The binder, a nanobody, covered a patch of a PDZ domain-containing protein from Alveolata made up of an exposed strand, a neighboring helix and the loops around them. All structures here were predicted, and every verdict on binding was computed from their interfaces rather than measured.

Target sequence: MGATGSCCSCEDDALPGSEDGRRPGRETRKRSPNEFTIVIDRRTGEGLGIDASPEKNGTLEIKNITPGGLVDRWNRSQPPDSREHVMPGHRVIEVNGRYSSAVQLIAACRENEELHITVIP

Starting nanobody: QLQLVESGGGLVQAGGSLRLSCTASGSTYKMGWFRQGPGKEREFVASIYVADGKTYYVDSVKGRFTISRDNAKNTLYLQMNSLKSEDTAVYYCAAETGEYSLAFSHWGKGTRVTVSS

Residues are numbered sequentially along each chain, without an antibody numbering scheme. In the starting model, binder residues Y100, L102 and A103 formed backbone hydrogen bonds with the target stretch from G49 to A52, while L102 nestled between strand and helix. On that helix, target R110 met binder Y29 and Y49 and formed a salt bridge with E96. Each mutant was compared with its parent sequence, the best design up to that point.

## Mutant 1: E99F

Binder E99, which only grazed target I106 and R110, became phenylalanine. The mutant ranked about level with the parent sequence and was not kept. F99 rested against target V103 and I106, and its backbone hydrogen-bonded to R110, but the added hydrophobic contact brought no clear advantage.

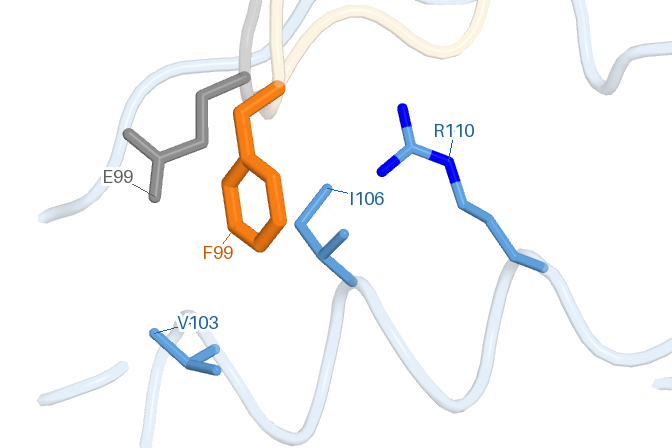
E99F, with the old side chain in gray, the new one in orange, and target V103, I106 and R110 in blue. Here and below, any dashes link polar atoms that lie close in one sampled model; the text counts only contacts that most of the models share.

## Mutant 2: Y49M/A103T

Two binder residues changed together: Y49, which lay against target R110, and A103, which touched G49 and I50. The modelled interface improved, and this became the parent sequence. M49 still contacted R110, while T103 touched G49 and hydrogen-bonded to target T66. Binder F44 also reached target T44 and G45, and the binder's G98 backbone bonded to R110. This comparison alone could not divide the credit between the mutations.

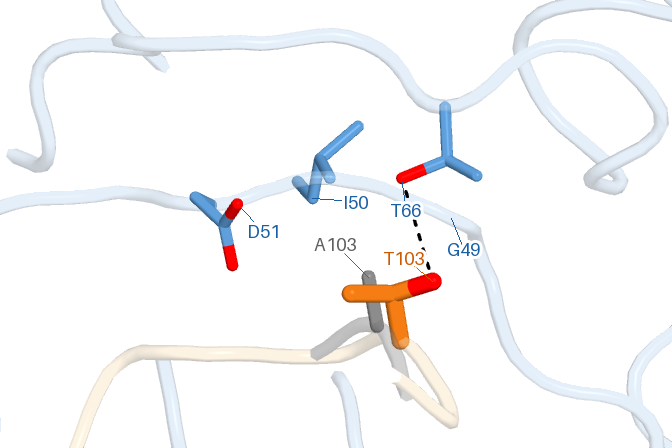
A103T with target G49, I50, D51 and T66.

## Mutant 3: L102F

Phenylalanine replaced binder L102 in the pocket lined by target L48, I50, I106, C109 and R110. The mutant scored far above its parent and was carried forward. F102 touched the same residues, probably filling the pocket more completely. The binder also shifted, bringing its K30 against target R110 and its F34 against G45.

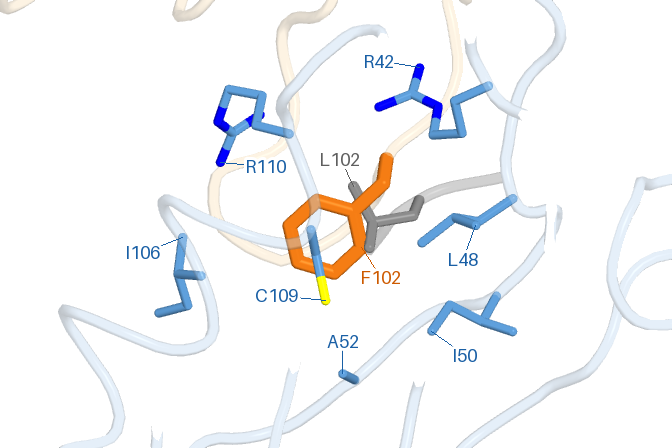
L102F among target R42, L48, I50, A52, I106, C109 and R110.

## Mutant 4: M49Y

Binder M49, lying against target R110, reverted to tyrosine. The calculation strongly disfavored this. Y49 hydrogen-bonded to target R42 and the R110 backbone, but binder K30 lost its contacts with R110 and N112. Flexible methionine may fit this crowded spot better than a rigid ring.

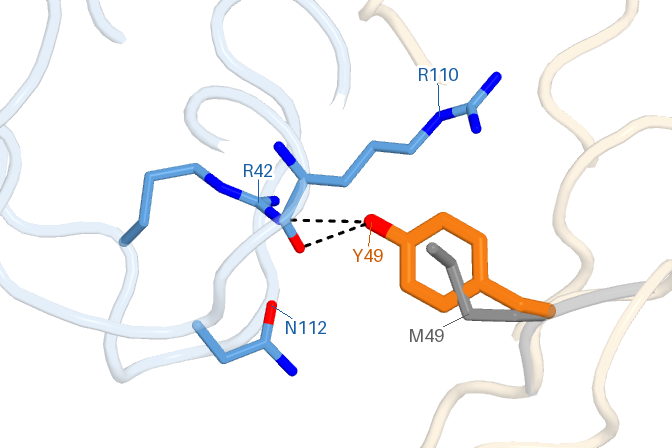
M49Y near target R42, R110 and N112, with the old binder laid onto the new pose.

## Mutant 5: S105N

Binder S105, which had no stable contact with the target, became asparagine. The mutant ranked far lower. N105 made no lasting contact either, so the contacts did not explain the drop.

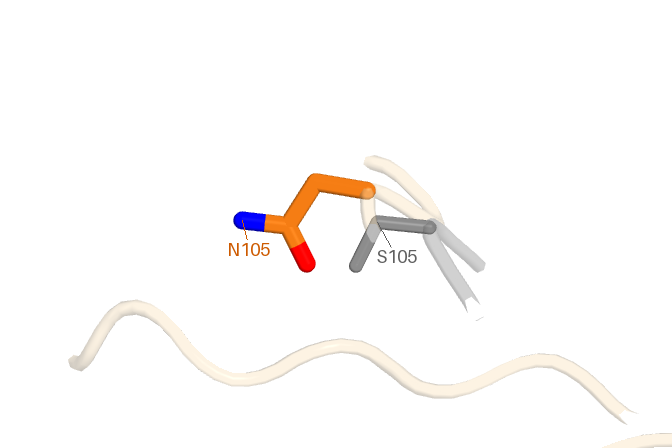
S105N, with no target residue near enough to draw.

## Mutant 6: G98W

Tryptophan replaced binder G98, whose backbone hydrogen-bonded to target R110. The mutation was predicted to diminish binding greatly, and the nanobody could not be placed reliably. The loop may need glycine's small size or its unusual backbone freedom.

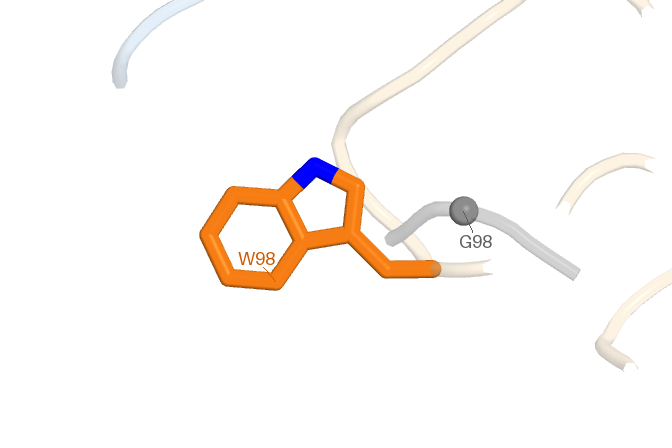
G98W, with no target residue within drawing range.

## Mutant 7: F102R

Binder F102, seated among target L48, I50, I106, C109 and R110, became arginine. This scored far below the parent sequence and gave no trustworthy binding arrangement. A positive charge is probably costly in a largely hydrophobic pocket bordered by another arginine.

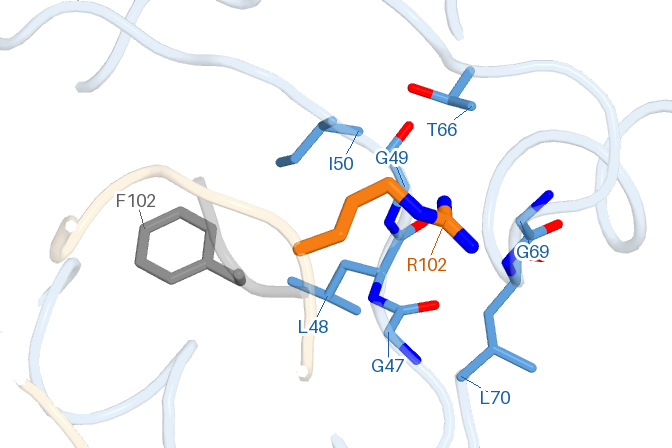
F102R laid onto the parent's pose, with target G47, L48, G49, I50, T66, G69 and L70.

## Mutant 8: Y100F

This mutation removed the hydroxyl of binder Y100, which touched target A52, P54 and I106. The ranking hardly moved, and tyrosine stayed. F100 kept those contacts and the backbone bond to A52, suggesting that the hydroxyl contributed little.

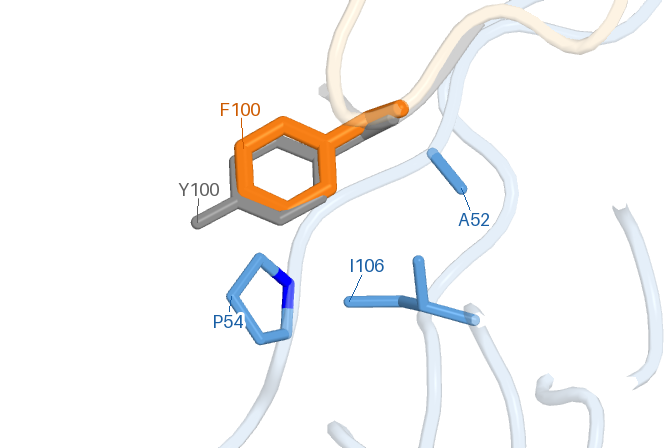
Y100F beside target A52, P54 and I106.

## Mutant 9: F102I

Isoleucine took the place of binder F102 in the pocket between the target's strand and helix. The modelled interface deteriorated sharply, leaving the binder's position uncertain. Hydrophobicity alone was apparently insufficient: isoleucine is smaller and branches next to the backbone, and leucine had also ranked well below phenylalanine.

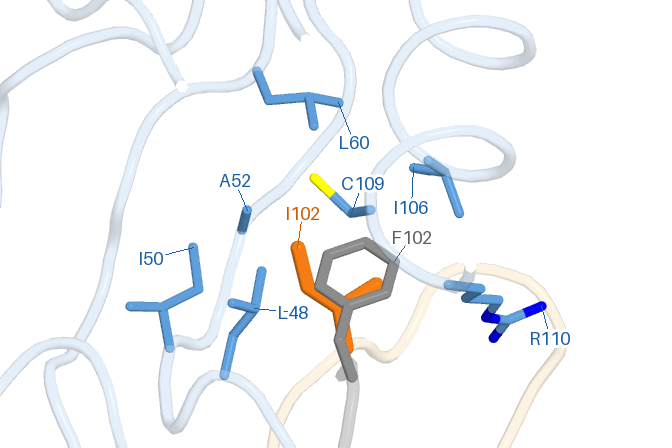
F102I with target L48, I50, A52, L60, I106, C109 and R110.

## Mutant 10: Y100A

Binder Y100, in contact with target A52, P54 and I106, was trimmed to alanine. The mutant ranked much lower. A100 kept the backbone bond but no longer reached P54, and the binder shifted, with its Y29 and K30 losing contact with target R110. Together with Y100F, this pointed to the ring as the useful part of the side chain.

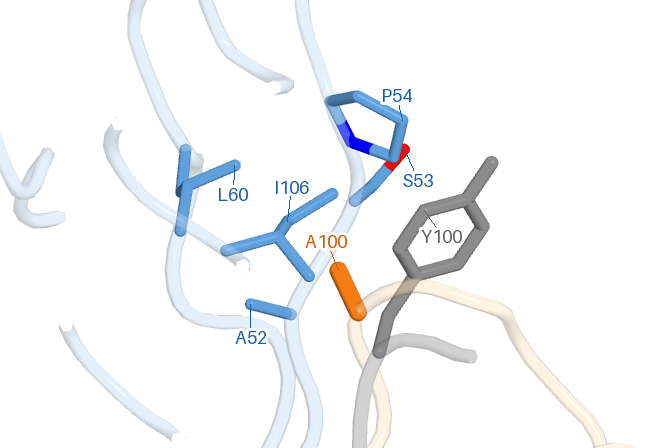
Y100A with target A52, S53, P54, L60 and I106.

## Mutant 11: E99I

Binder E99, by now bonded through its backbone to target R110, became isoleucine. The change was heavily disfavored by the calculation. That bond survived, but binder K30, F34 and F44 lost packing against target R110, G45 and N112, respectively. Since phenylalanine was tolerated in an earlier parent, branching near the backbone may have mattered more than the lost charge.

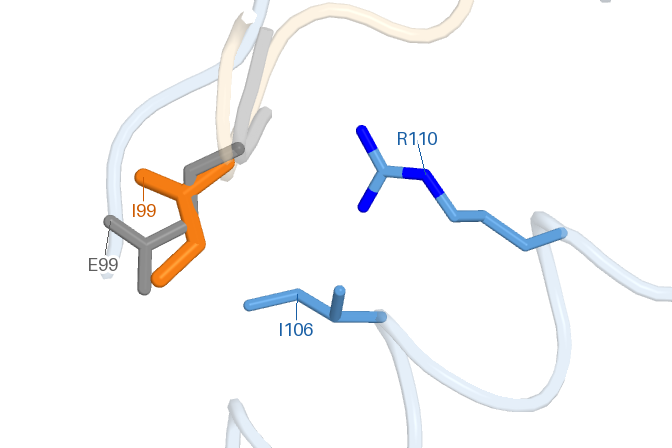
E99I beside target I106 and R110.

## Mutant 12: K30H

Histidine replaced binder K30, which hydrogen-bonded to target N112 and the R110 backbone but sat near the positive R42. The result was roughly a tie, and the parent sequence stood. H30 only brushed R42 and R110. Relief from charge repulsion may have offset the lost bonds.

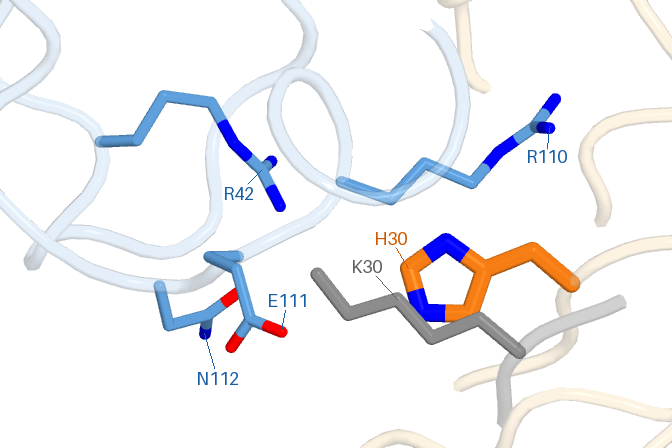
K30H near target R42, R110, E111 and N112.

## Mutant 13: Y29W

Binder Y29, resting on target R110, was enlarged to tryptophan. Predicted binding diminished steeply. W29 still touched R110, but the binder moved, and its K30 traded target R110 and N112 for the G45 backbone. The larger ring probably could not fit without disturbing its neighbors.

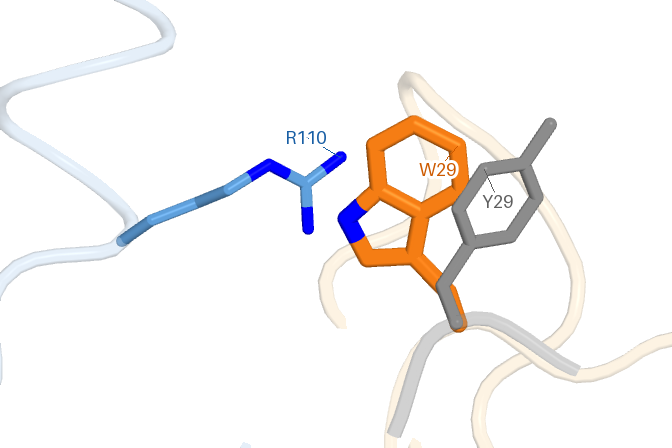
Y29W and target R110, with the old binder laid onto the new pose.

## Mutant 14: T103S

Binder T103, which now lay against target G47, lost a methyl group to become serine. The mutant scored above the parent sequence and replaced it. S103 made only glancing contact with target G47, L48 and G49. No new interaction explained the gain, though a smaller side chain may have eased crowding.

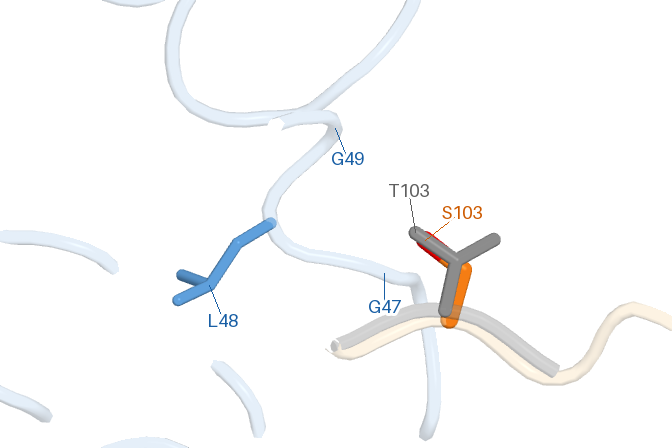
T103S beside target G47, L48 and G49.

## Mutant 15: M49Y

In the new parent sequence, binder M49 still touched target R110 and was again changed to tyrosine. It ranked far lower, this time without a dependable model of the complex. The preference for methionine thus held in two backgrounds, suggesting that Y49M had contributed to the double mutant's gain.

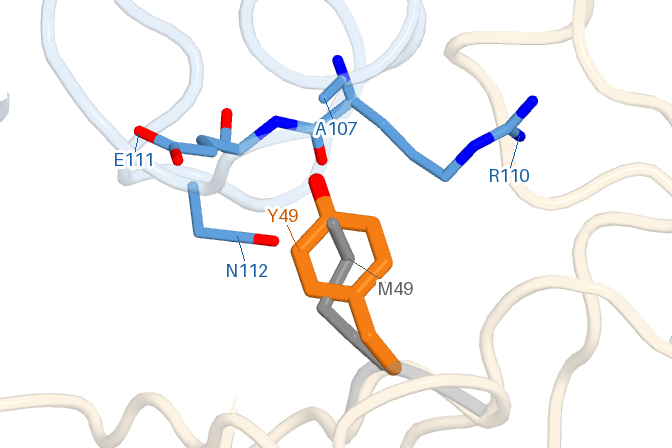
M49Y laid onto the parent's pose, with target A107, R110, E111 and N112.

## Mutant 16: T28S

Serine replaced binder T28, which had no consistent target partner. The modelled interface deteriorated markedly. S28 had none either, but binder K30 lost its packing and G98 its bond with target R110, and binder K54 lost a salt bridge to E113. An indirect effect on loop shape was plausible.

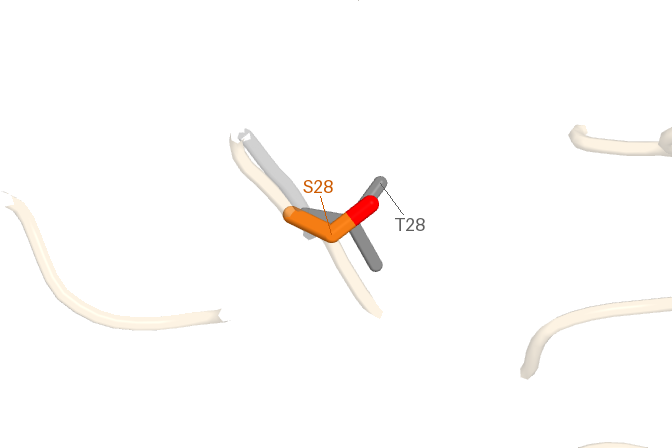
T28S, with the old binder laid onto the new pose and no target residue close enough to draw.

## Mutant 17: F104T

Binder F104, which leaned on target G45, became threonine. The mutant scored far below its parent. T104 hydrogen-bonded to the target's G47 backbone, but this apparently could not replace the ring, which may both cover the glycine and support the binder's own loop.

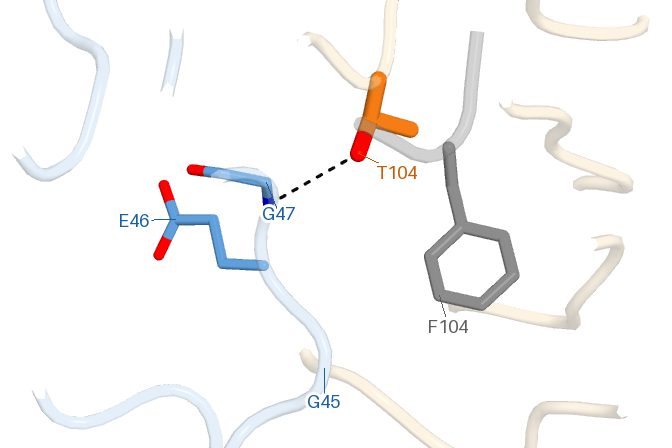
F104T beside target G45, E46 and G47.

## Mutant 18: S105N

Binder S105, still without a stable target contact, was changed to asparagine in the S103 background. The calculation again strongly disfavored it. N105 found no steady partner, while binder F44, S47 and K54 lost contacts with target T44, N112 and E113, respectively. The cause of these distant changes was unclear.

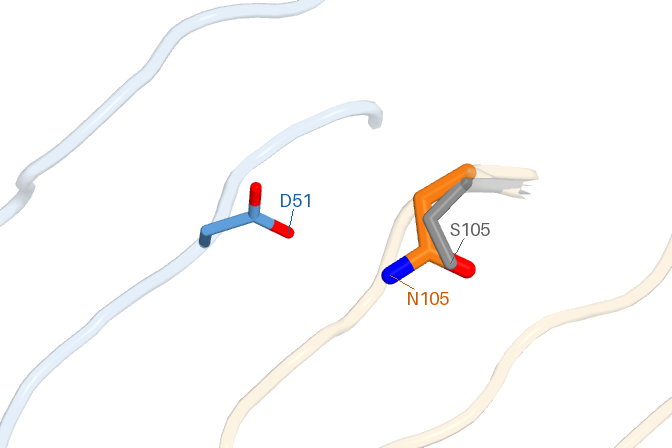
S105N and target D51, with the old binder laid onto the new pose.

## Mutant 19: K30A

Alanine replaced binder K30, which bonded to target R110 and N112 while lying close to R42. This was predicted to boost binding and was kept. A30 still packed against R110, without a positive charge near R42. Elsewhere, binder Y56 gained a hydrogen bond to target E111, while binder K54 lost its bridge to E113 and approached the positive R98. Alanine probably relieved repulsion while preserving the snug contact that histidine had lacked.

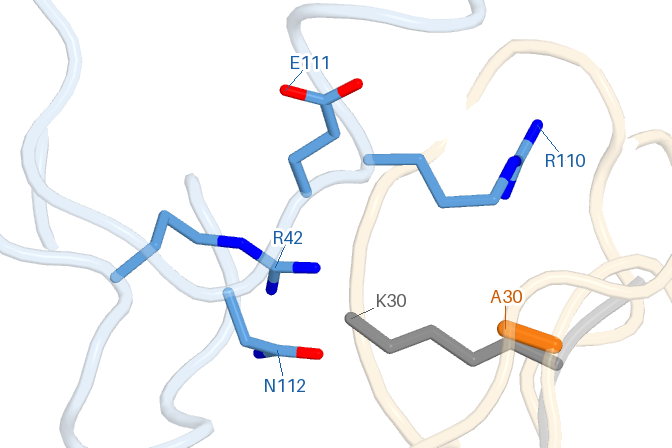
K30A near target R42, R110, E111 and N112.

## The resulting design

The best design, K30A/Y49M/L102F/A103S, ranked far higher than the starting nanobody, and its interface was predicted with confidence.

Final sequence: QLQLVESGGGLVQAGGSLRLSCTASGSTYAMGWFRQGPGKEREFVASIMVADGKTYYVDSVKGRFTISRDNAKNTLYLQMNSLKSEDTAVYYCAAETGEYSFSFSHWGKGTRVTVSS

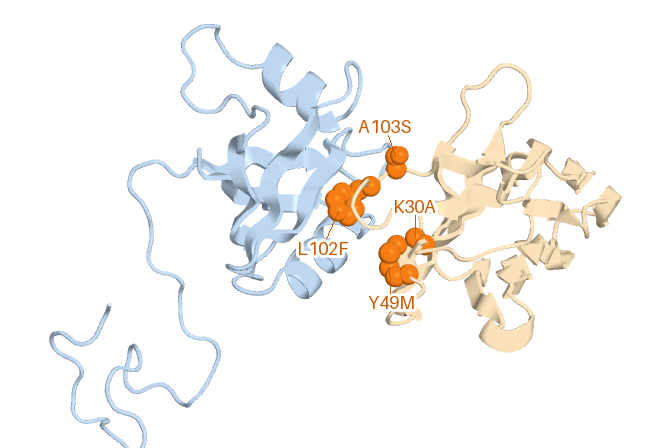
The whole complex, with the target in pale blue, the binder in pale orange and the mutated side chains as orange spheres.

Against this target, the predictions favored a binder loop that bonds backbone to backbone with target L48 and A52 and presents two aromatic rings: phenylalanine at 102 in the hydrophobic pocket, and tyrosine or phenylalanine at 100 against target P54 and I106. They also favored surrounding target R110 with binder Y29, a small neutral residue at 30, flexible M49 and the backbone of G98 and E99. Binder E96, never mutated, supplied a negative charge for target R42 and R110. Near the target's glycine-rich loop, small S103 and aromatic F104 were preferred.

The changes to avoid, according to the calculations, were arginine or aliphatic side chains at binder position 102, ring loss at 100 or 104, bulkier residues at 29, 49 or 98, and isoleucine at 99. They also favored leaving T28 and S105 alone, although neither steadily touched the target.